Nanobody replacements against a thioredoxin domain-containing protein

Target, thioredoxin domain-containing protein: MSRIVELSAPQFARFVAKGSSVVLFSASWCKPCKEMKPVFVDLEAKLHALAVFGKIDIAVSPTIAQMYGIRTVPSLAVFHEGRLLKVFAGSKSVSALKKAIVTELEDAS

Starting nanobody, numbered sequentially along its chain: QVQLQESGGGLVQAGGSLRLSCAASGRMFYIMYMGWYRQAPGKEREFVATIFYGGTTYYADSVKGRFTISRDNAKNTVYLQMNSLKPEDTAVYYCAATTRVQVTDDLEDIEYDKWGQGTQVTVSS

Modelled complex:
Amino acid sequence: MSRIVELSAPQFARFVAKGSSVVLFSASWCKPCKEMKPVFVDLEAKLHALAVFGKIDIAVSPTIAQMYGIRTVPSLAVFHEGRLLKVFAGSKSVSALKKAIVTELEDAS
Amino acid sequence: QVQLQESGGGLVQAGGSLRLSCAASGRMFYIMYMGWYRQAPGKEREFVATIFYGGTTYYADSVKGRFTISRDNAKNTVYLQMNSLKPEDTAVYYCAATTRVQVTDDLEDIEYDKWGQGTQVTVSS
Repeated sequence: MSRIVELSAPQFARFVAKGSSVVLFSASWCKPCKEMKPVFVDLEAKLHALAVFGKIDIAVSPTIAQMYGIRTVPSLAVFHEGRLLKVFAGSKSVSALKKAIVTELEDAS
Repeated sequence: QVQLQESGGGLVQAGGSLRLSCAASGRMFYIMYMGWYRQAPGKEREFVATIFYGGTTYYADSVKGRFTISRDNAKNTVYLQMNSLKPEDTAVYYCAATTRVQVTDDLEDIEYDKWGQGTQVTVSS
């Protein structure tokens, strides 16, 4: 069973404040986001030991994307100890994202 | 190793305007929050305004409608446009910044870890 948390706006700050986390910003009306759904599930399965995974639907929670400068969907944001390390905009492959996320988290350790 | 430098303070007559700037320099992550605080002689430092990295703003009640905070992320600079100034706005104004997302219900209680040296604003009657 996936450990991906569906985040509400009140949960976001606590989710990213400690440890490492990866957050997918998406929306149900977003066609490229459909391509990212299986990618994000696969990333969680591969990387759950390194980070917690969450997703935000910007149609439901638009203010969080606005507050933290996420301008497009899909976007994948990597945090460590409350600090935003990197934003990957657009649809990308599992292989490319896994390598990039591991690099960002190793550099932050 | 963020360093903050304020500018734009000075003497102005009541009803006038000033624009403060604060430039962040040094090695930086994304600066999630930038803000302005002020301290009048003999008083505690008080919150003025906060701006998130994405541009969302929050203001103290005493300055709403008169002050506008903005930021230019490419220049790592925050601004405070102060209009309709009153003698009660006289204070040293401090710029503040942090890279960390905060767990708080009160945006006036953001824990900033970098502060500027302050710039004096004096509003004469």

However plausible they seem, the structures and binding effects described here are computed, not measured.

1. Problem: The starting nanobody is the first reference. Its Thr56 grazes target Gln66 and Met67, and its Val103 rests on target Ala13 and Arg14. What does Thr56Ala/Val103Leu do? Solution: Predicted affinity falls, so the reference stays. The mutant cannot be placed reliably on the target, and neither replacement can be singled out.

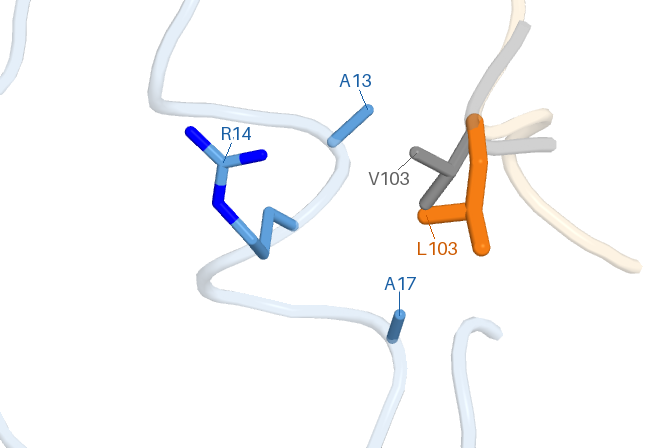
Val103Leu near target Ala13, Arg14 and Ala17, with the old side chain gray, the new one orange and target residues blue. Dashes in these pictures mark polar contacts in a single prediction; some don't hold up in repeat predictions, and the text doesn't count them.

2. Problem: In CDR3, Arg100 lies against target Arg83 and hydrogen-bonds to the Glu81 backbone. Binder Val101 touches target Ala13, Val16 and Tyr68 and bonds backbone to backbone with Gly82. How does Arg100Tyr/Val101Ser fare? Solution: Predicted affinity falls sharply, and no dependable pose emerges. Polar serine probably suits valine's hydrophobic niche poorly, though losing the arginine may also matter.

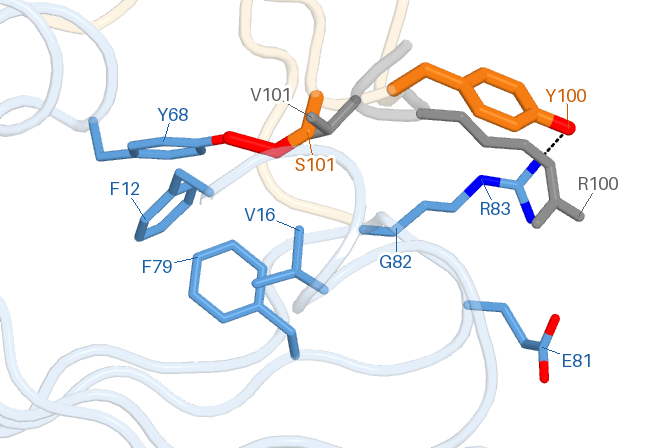
Arg100Tyr/Val101Ser with target Phe12, Val16, Tyr68, Glu81 and Arg83.

3. Problem: Tyr30 in CDR1 lies on the target strand at Leu84 and Leu85. What follows from Tyr30Glu? Solution: This replacement is expected to reduce affinity greatly. The binding geometry is uncertain, but a carboxylate is costly to remove from water and is probably a poor substitute for an aromatic ring against leucines.

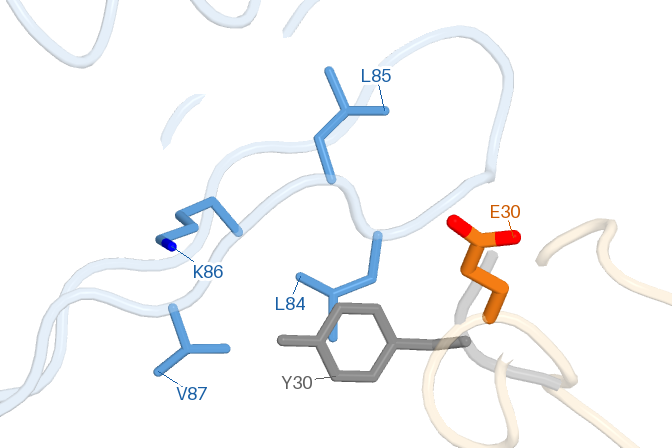
Tyr30Glu laid onto the reference pose, beside target Leu84 through Val87.

4. Problem: Tyr33 in CDR1 hydrogen-bonds to target Tyr68, while Thr99 in CDR3 touches and hydrogen-bonds to target Arg83. What is the effect of Tyr33Val/Thr99Glu? Solution: Predicted affinity decreases steeply, without a trustworthy model of the complex. Valine cannot supply tyrosine's side-chain hydrogen bond, and glutamate may be too long for threonine's place despite its complementary charge. Either could be responsible.

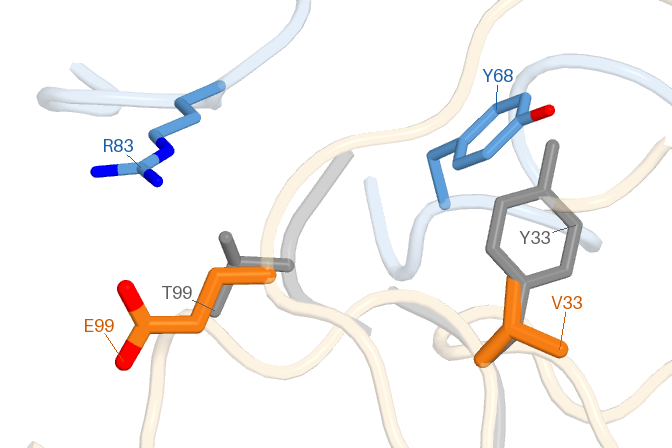
Tyr33Val/Thr99Glu overlaid on the reference pose, with target Tyr68 and Arg83.

5. Problem: In CDR2, Phe52 leans on target Met67 and Tyr68, and Gly54 shares a backbone hydrogen bond with that methionine. What happens with Phe52Leu/Gly54Ser? Solution: Predicted affinity falls a long way, and the pose is unresolved. Glycine may permit a loop shape that serine disfavors, but the accompanying leucine prevents a firm assignment.

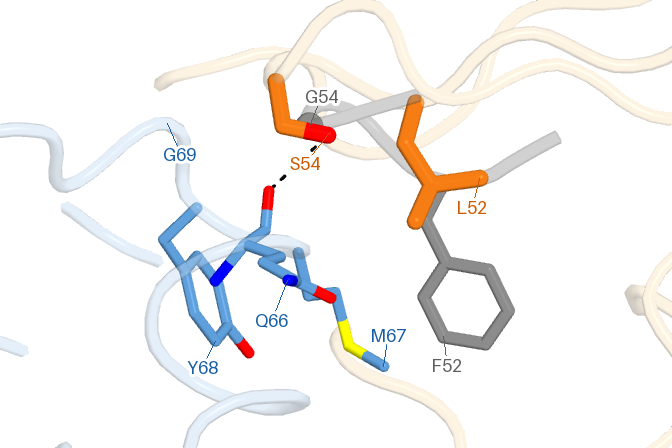
Phe52Leu/Gly54Ser beside target Gln66, Met67, Tyr68 and Gly69.

6. Problem: Tyr53 in CDR2 contacts Gly69 in a target loop. How does Tyr53Trp compare? Solution: There is a large decrease in predicted affinity. With no reliable pose, the cause is conjectural: the bulkier indole may not fit where the phenol ring does.

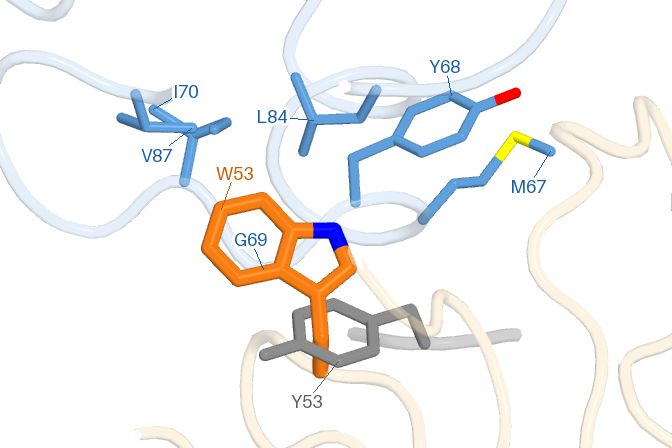
Tyr53Trp with target Met67, Tyr68, Gly69 and Ile70.

7. Problem: Binder Phe52 touches target Met67 and Tyr68, whereas Ile110 in CDR3 has no lasting target contact. What does Phe52Lys/Ile110Val do? Solution: The pair is expected to reduce affinity severely, and its placement is uncertain. Lysine's charge beside a largely nonpolar patch is a plausible cause, although an indirect effect of Val110 remains possible.

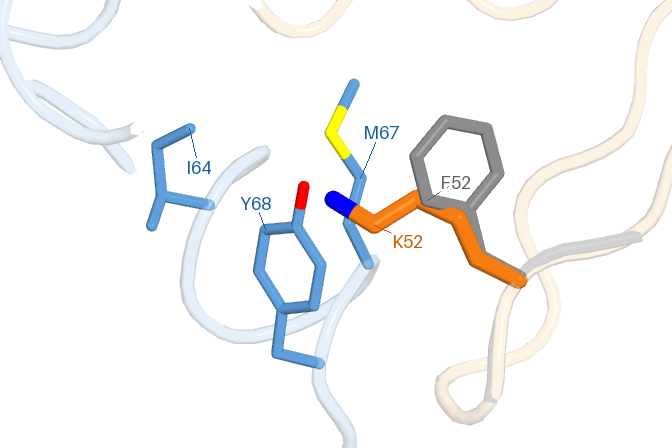
Phe52Lys superimposed on the reference pose, near target Ile64, Met67 and Tyr68.

8. Problem: Binder Tyr30 covers target Leu84 and Leu85, and binder Thr99 hydrogen-bonds to target Arg83. What comes of Tyr30Glu/Thr99Trp? Solution: Predicted affinity falls heavily, with no clear binding arrangement. Tyr30Glu alone has a similar outcome, so tryptophan offers no evident rescue and its own effect is unknown.

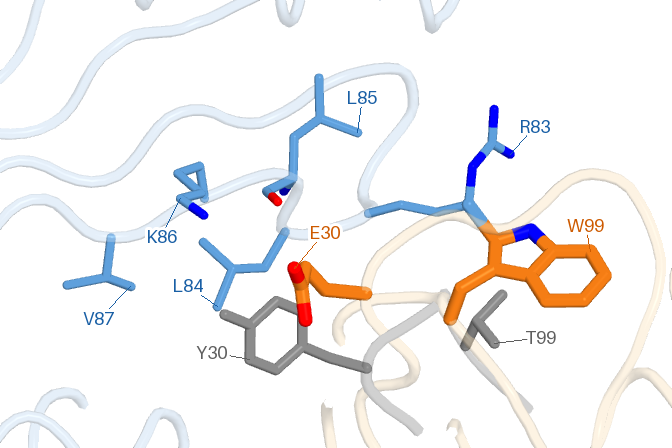
Tyr30Glu/Thr99Trp along target Arg83 through Val87.

9. Problem: Thr56 in CDR2 skims target Gln66 and Met67, and binder Arg100 meets target Arg83 and the Glu81 backbone. How does Thr56Arg/Arg100Lys fare? Solution: Predicted affinity decreases greatly, and the new contacts cannot be established. Lysine keeps the charge but lacks arginine's flat guanidinium group, which may matter. A long, charged residue at position 56 could equally be at fault.

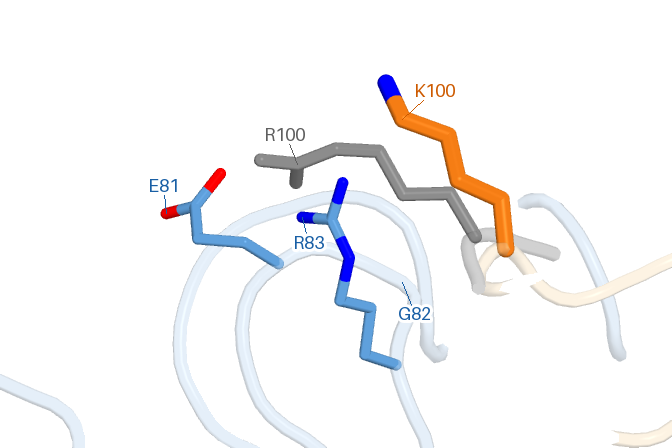
Arg100Lys beside target Glu81, Gly82 and Arg83.

10. Problem: Met32 in CDR1 sits against target Tyr68 and Leu84, bridging a helix and a strand. What does Met32Leu do? Solution: Predicted affinity rises sharply, and this mutant becomes the reference. Leucine keeps the same partners. Binder Tyr30 gains a backbone hydrogen bond with target Leu84 and contact with Lys86, and the binder's Gly54 backbone bonds to target Arg71. Binder Tyr53 leaves target Gly69, and binder Arg100 loses its bond to target Glu81. Branched, less flexible leucine probably fits this hydrophobic site better and helps seat CDR1 along the strand.

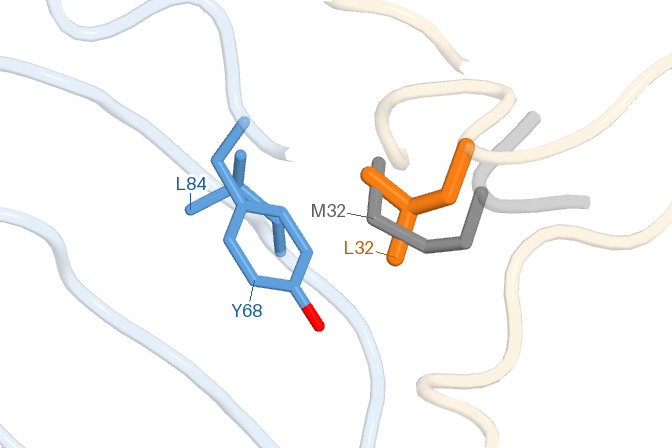
Met32Leu with target Tyr68 and Leu84.

11. Problem: Binder Tyr30 now spans target Leu84 through Val87, hydrogen-bonding to the backbone at both ends. Asp106 in CDR3 has no persistent target partner. What follows from Tyr30Val/Asp106Asn? Solution: Predicted affinity falls steeply, leaving no credible pose. Valine is probably too short to cover the strand, though its effect is not separated from that of Asn106.

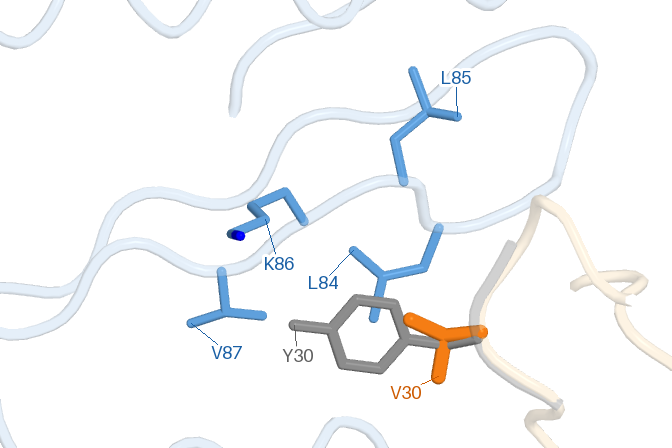
Tyr30Val beside target Leu84, Leu85, Lys86 and Val87.

12. Problem: Met28 in CDR1 brushes target Leu85, Asp107 and Ala108, while binder Tyr30 lies along the target strand and bonds to its Val87 backbone. What is the effect of Met28Thr/Tyr30Phe? Solution: These replacements are expected to reduce affinity greatly, and the geometry is unsettled. Phenylalanine retains the ring without the hydroxyl, suggesting that tyrosine's hydrogen bonding matters, but shortening residue 28 may contribute.

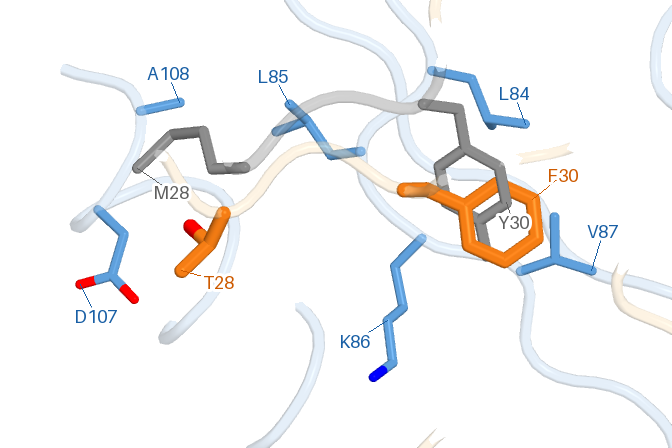
Met28Thr/Tyr30Phe with target Leu84 through Val87, Asp107 and Ala108.

13. Problem: Phe29 in CDR1 rests on target Arg83 and Leu85, and Asp113 in CDR3 only just reaches that arginine. How does Phe29Trp/Asp113Glu compare? Solution: Predicted affinity increases, and both replacements enter the reference. Tryptophan keeps phenylalanine's partners, while Glu113 forms a salt bridge with target Arg83. Binder Arg100 regains its bond to target Glu81, and binder Val103 meets target Arg14, although binder Tyr30 and Thr99 give up some strand contacts. Glutamate's extra reach may help, but neither replacement is tested alone.

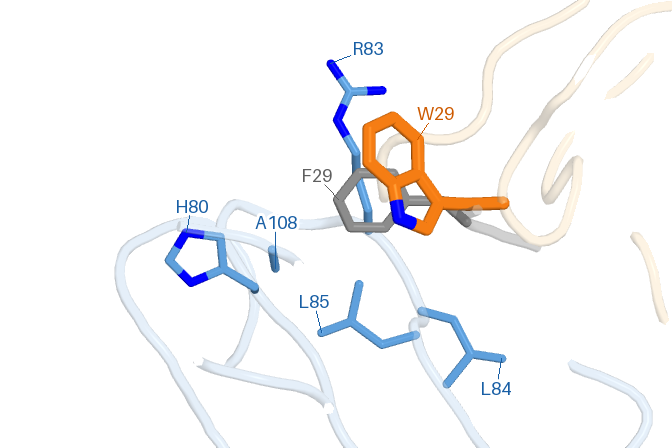
Phe29Trp among target His80, Arg83, Leu84, Leu85 and Ala108.

14. Problem: Binder Leu32 touches target Tyr68 and Leu84, and binder Arg100 engages target Glu81 and Arg83. What happens with Leu32Ile/Arg100Phe? Solution: Predicted affinity decreases sharply. Isoleucine retains leucine's partners, while phenylalanine stays against target Arg83 without the bond to Glu81. Binder Tyr53 also loses a backbone hydrogen bond with target Met67. The missing guanidinium, the shifted branch at position 32, or both may account for the result.

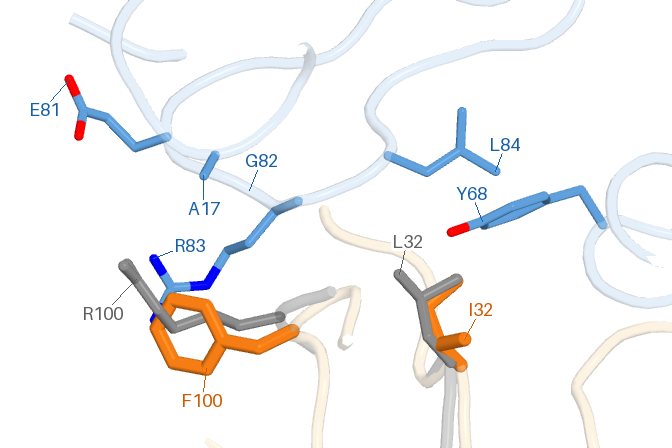
Leu32Ile/Arg100Phe with target Tyr68, Glu81, Arg83 and Leu84.

15. Problem: Binder Trp29 lies on target Arg83 and Leu85, and binder Glu113 pairs with the same arginine. What does Trp29Ser/Glu113Asp do? Solution: Predicted affinity is essentially unchanged, and the reference stays. Serine makes only glancing contact with the strand, the salt bridge disappears, and binder Thr99 loses its hydrogen bond to target Arg83. The contacts do not explain this tolerance, which suggests that neither the large ring nor the salt bridge is indispensable.

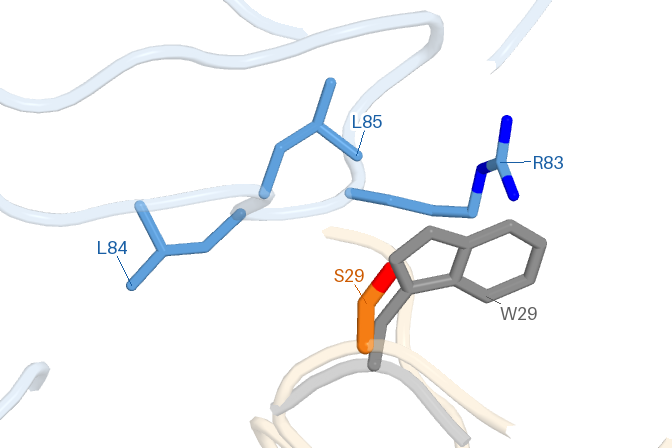
Trp29Ser near target Arg83, Leu84 and Leu85.

16. Problem: Binder Trp29 still contacts target Arg83 and Leu85, and binder Phe52 rests on target Met67. What comes of Trp29Phe/Phe52Ser? Solution: The pair is expected to enhance affinity, making this mutant the reference. Phe29 contacts target His80 and Arg83 through Leu85, while Ser52 touches target Met67 and hydrogen-bonds to its backbone. Binder Met28 reaches target Ala108, and binder Tyr30 recovers its bond with target Leu84 and contact with Lys86. Binder Tyr53 and Arg100 lose hydrogen bonds, and binder Val103 leaves target Arg14. Serine's new bond and a closer CDR1 fit may outweigh these losses, though their shares are unknown.

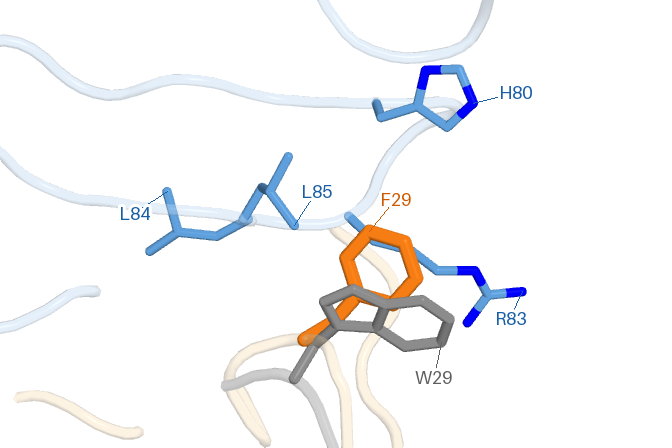
Trp29Phe with target His80, Arg83, Leu84 and Leu85.

17. Problem: Binder Arg100 lies against target Arg83, bringing like charges close together. What is the effect of Arg100Glu? Solution: Predicted affinity falls greatly. Glutamate nevertheless keeps the contact and forms a salt bridge with target Arg83, while binder Tyr53 loses touch with target Tyr68. These contacts do not readily explain so large a loss. Arginine may support the shape of CDR3 in a way that local charge pairing cannot replace.

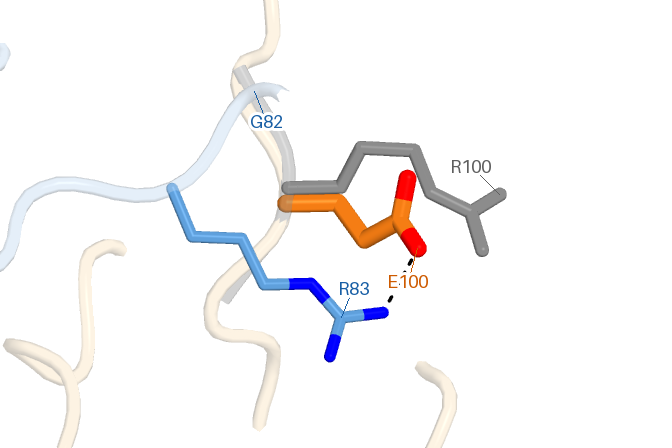
Arg100Glu beside target Gly82 and Arg83.

18. Problem: Binder Thr99 and Arg100 both touch target Arg83, with threonine also hydrogen-bonding to it. How does Thr99Ile/Arg100His fare? Solution: A large decrease in predicted affinity results. Both new side chains touch that arginine, but the hydrogen bond is gone. Binder Met28, Tyr53 and Leu107 also part from target Ala108, Tyr68 and Met67, respectively. Losses across all three loops suggest a shift in how the nanobody sits, which either replacement could cause.

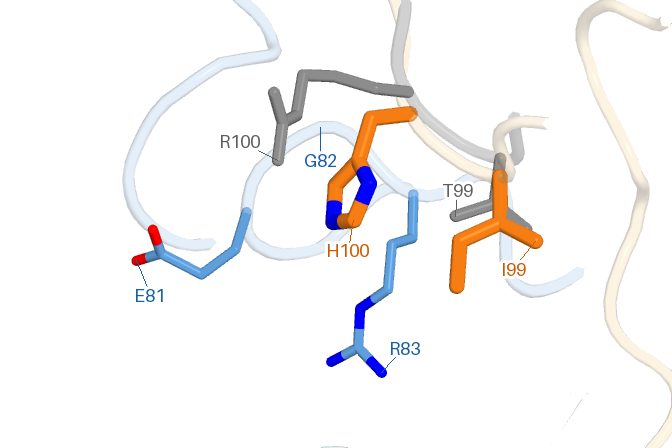
Thr99Ile/Arg100His with target Glu81, Gly82 and Arg83.

19. Problem: Binder Phe29 and Tyr30 together cover target His80 and Arg83 through Val87. What follows from Phe29Thr/Tyr30Lys? Solution: Predicted affinity falls steeply. Threonine retains only target Arg83 and lysine only target Leu84, without tyrosine's hydrogen bonds. Binder Met28, Tyr53 and Thr99 lose contacts too, although binder Arg100 again bonds to target Glu81. Reduced coverage of the strand is the likely cause, with position 30 the stronger suspect because mutant 15 tolerates a small residue at 29.

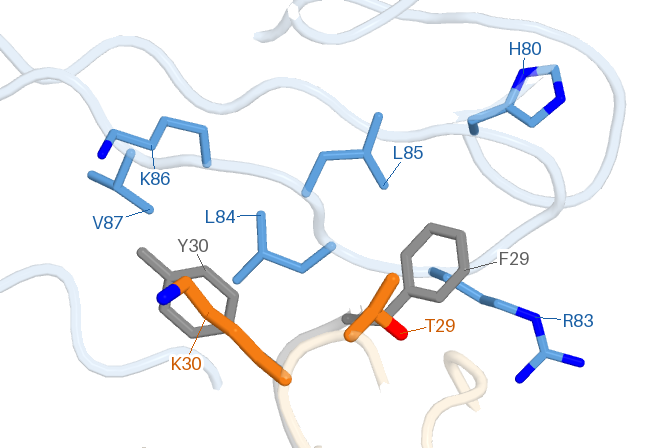
Phe29Thr/Tyr30Lys along target His80 and Arg83 through Val87.

The best design overall is mutant 16, which carries Met32Leu/Phe52Ser/Asp113Glu relative to the starting nanobody. Its predicted affinity is far higher than at the start, and its interface is modelled with confidence.

Final sequence: QVQLQESGGGLVQAGGSLRLSCAASGRMFYILYMGWYRQAPGKEREFVATISYGGTTYYADSVKGRFTISRDNAKNTVYLQMNSLKPEDTAVYYCAATTRVQVTDDLEDIEYEKWGQGTQVTVSS

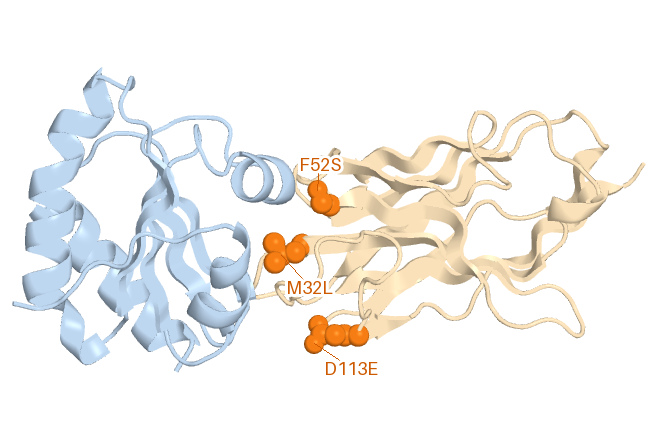
The whole final complex, with the target pale blue, the binder pale orange and the Met32Leu/Phe52Ser/Asp113Glu side chains as orange spheres.

The predictions favor a binder that covers both the target strand from Arg83 to Val87 and the helix end at Met67 and Tyr68. In CDR1, they favor leucine at 32, the only improvement isolated by a single replacement, and tyrosine at 30, which combines broad contact with hydrogen bonding. Binder Tyr33 supplies a hydrogen bond to target Tyr68. Phenylalanine fits position 29, although a ring there appears optional.

In CDR2, the favored combination is a small hydrogen-bonding serine at 52, tyrosine at 53 and glycine at 54. In CDR3, it is hydrophobic Val101 against target Phe12, Val16, Tyr68 and Phe79, with binder Thr99, Arg100 and the less essential Glu113 around target Arg83.

The predictions argue most directly against glutamate at binder position 30, tryptophan at 53 and glutamate at 100, even though the last makes a salt bridge. Paired replacements also counsel against other substitutes for binder Tyr30 or Arg100, lysine at 52, serine at 101 and loss of the hydroxyl at 99.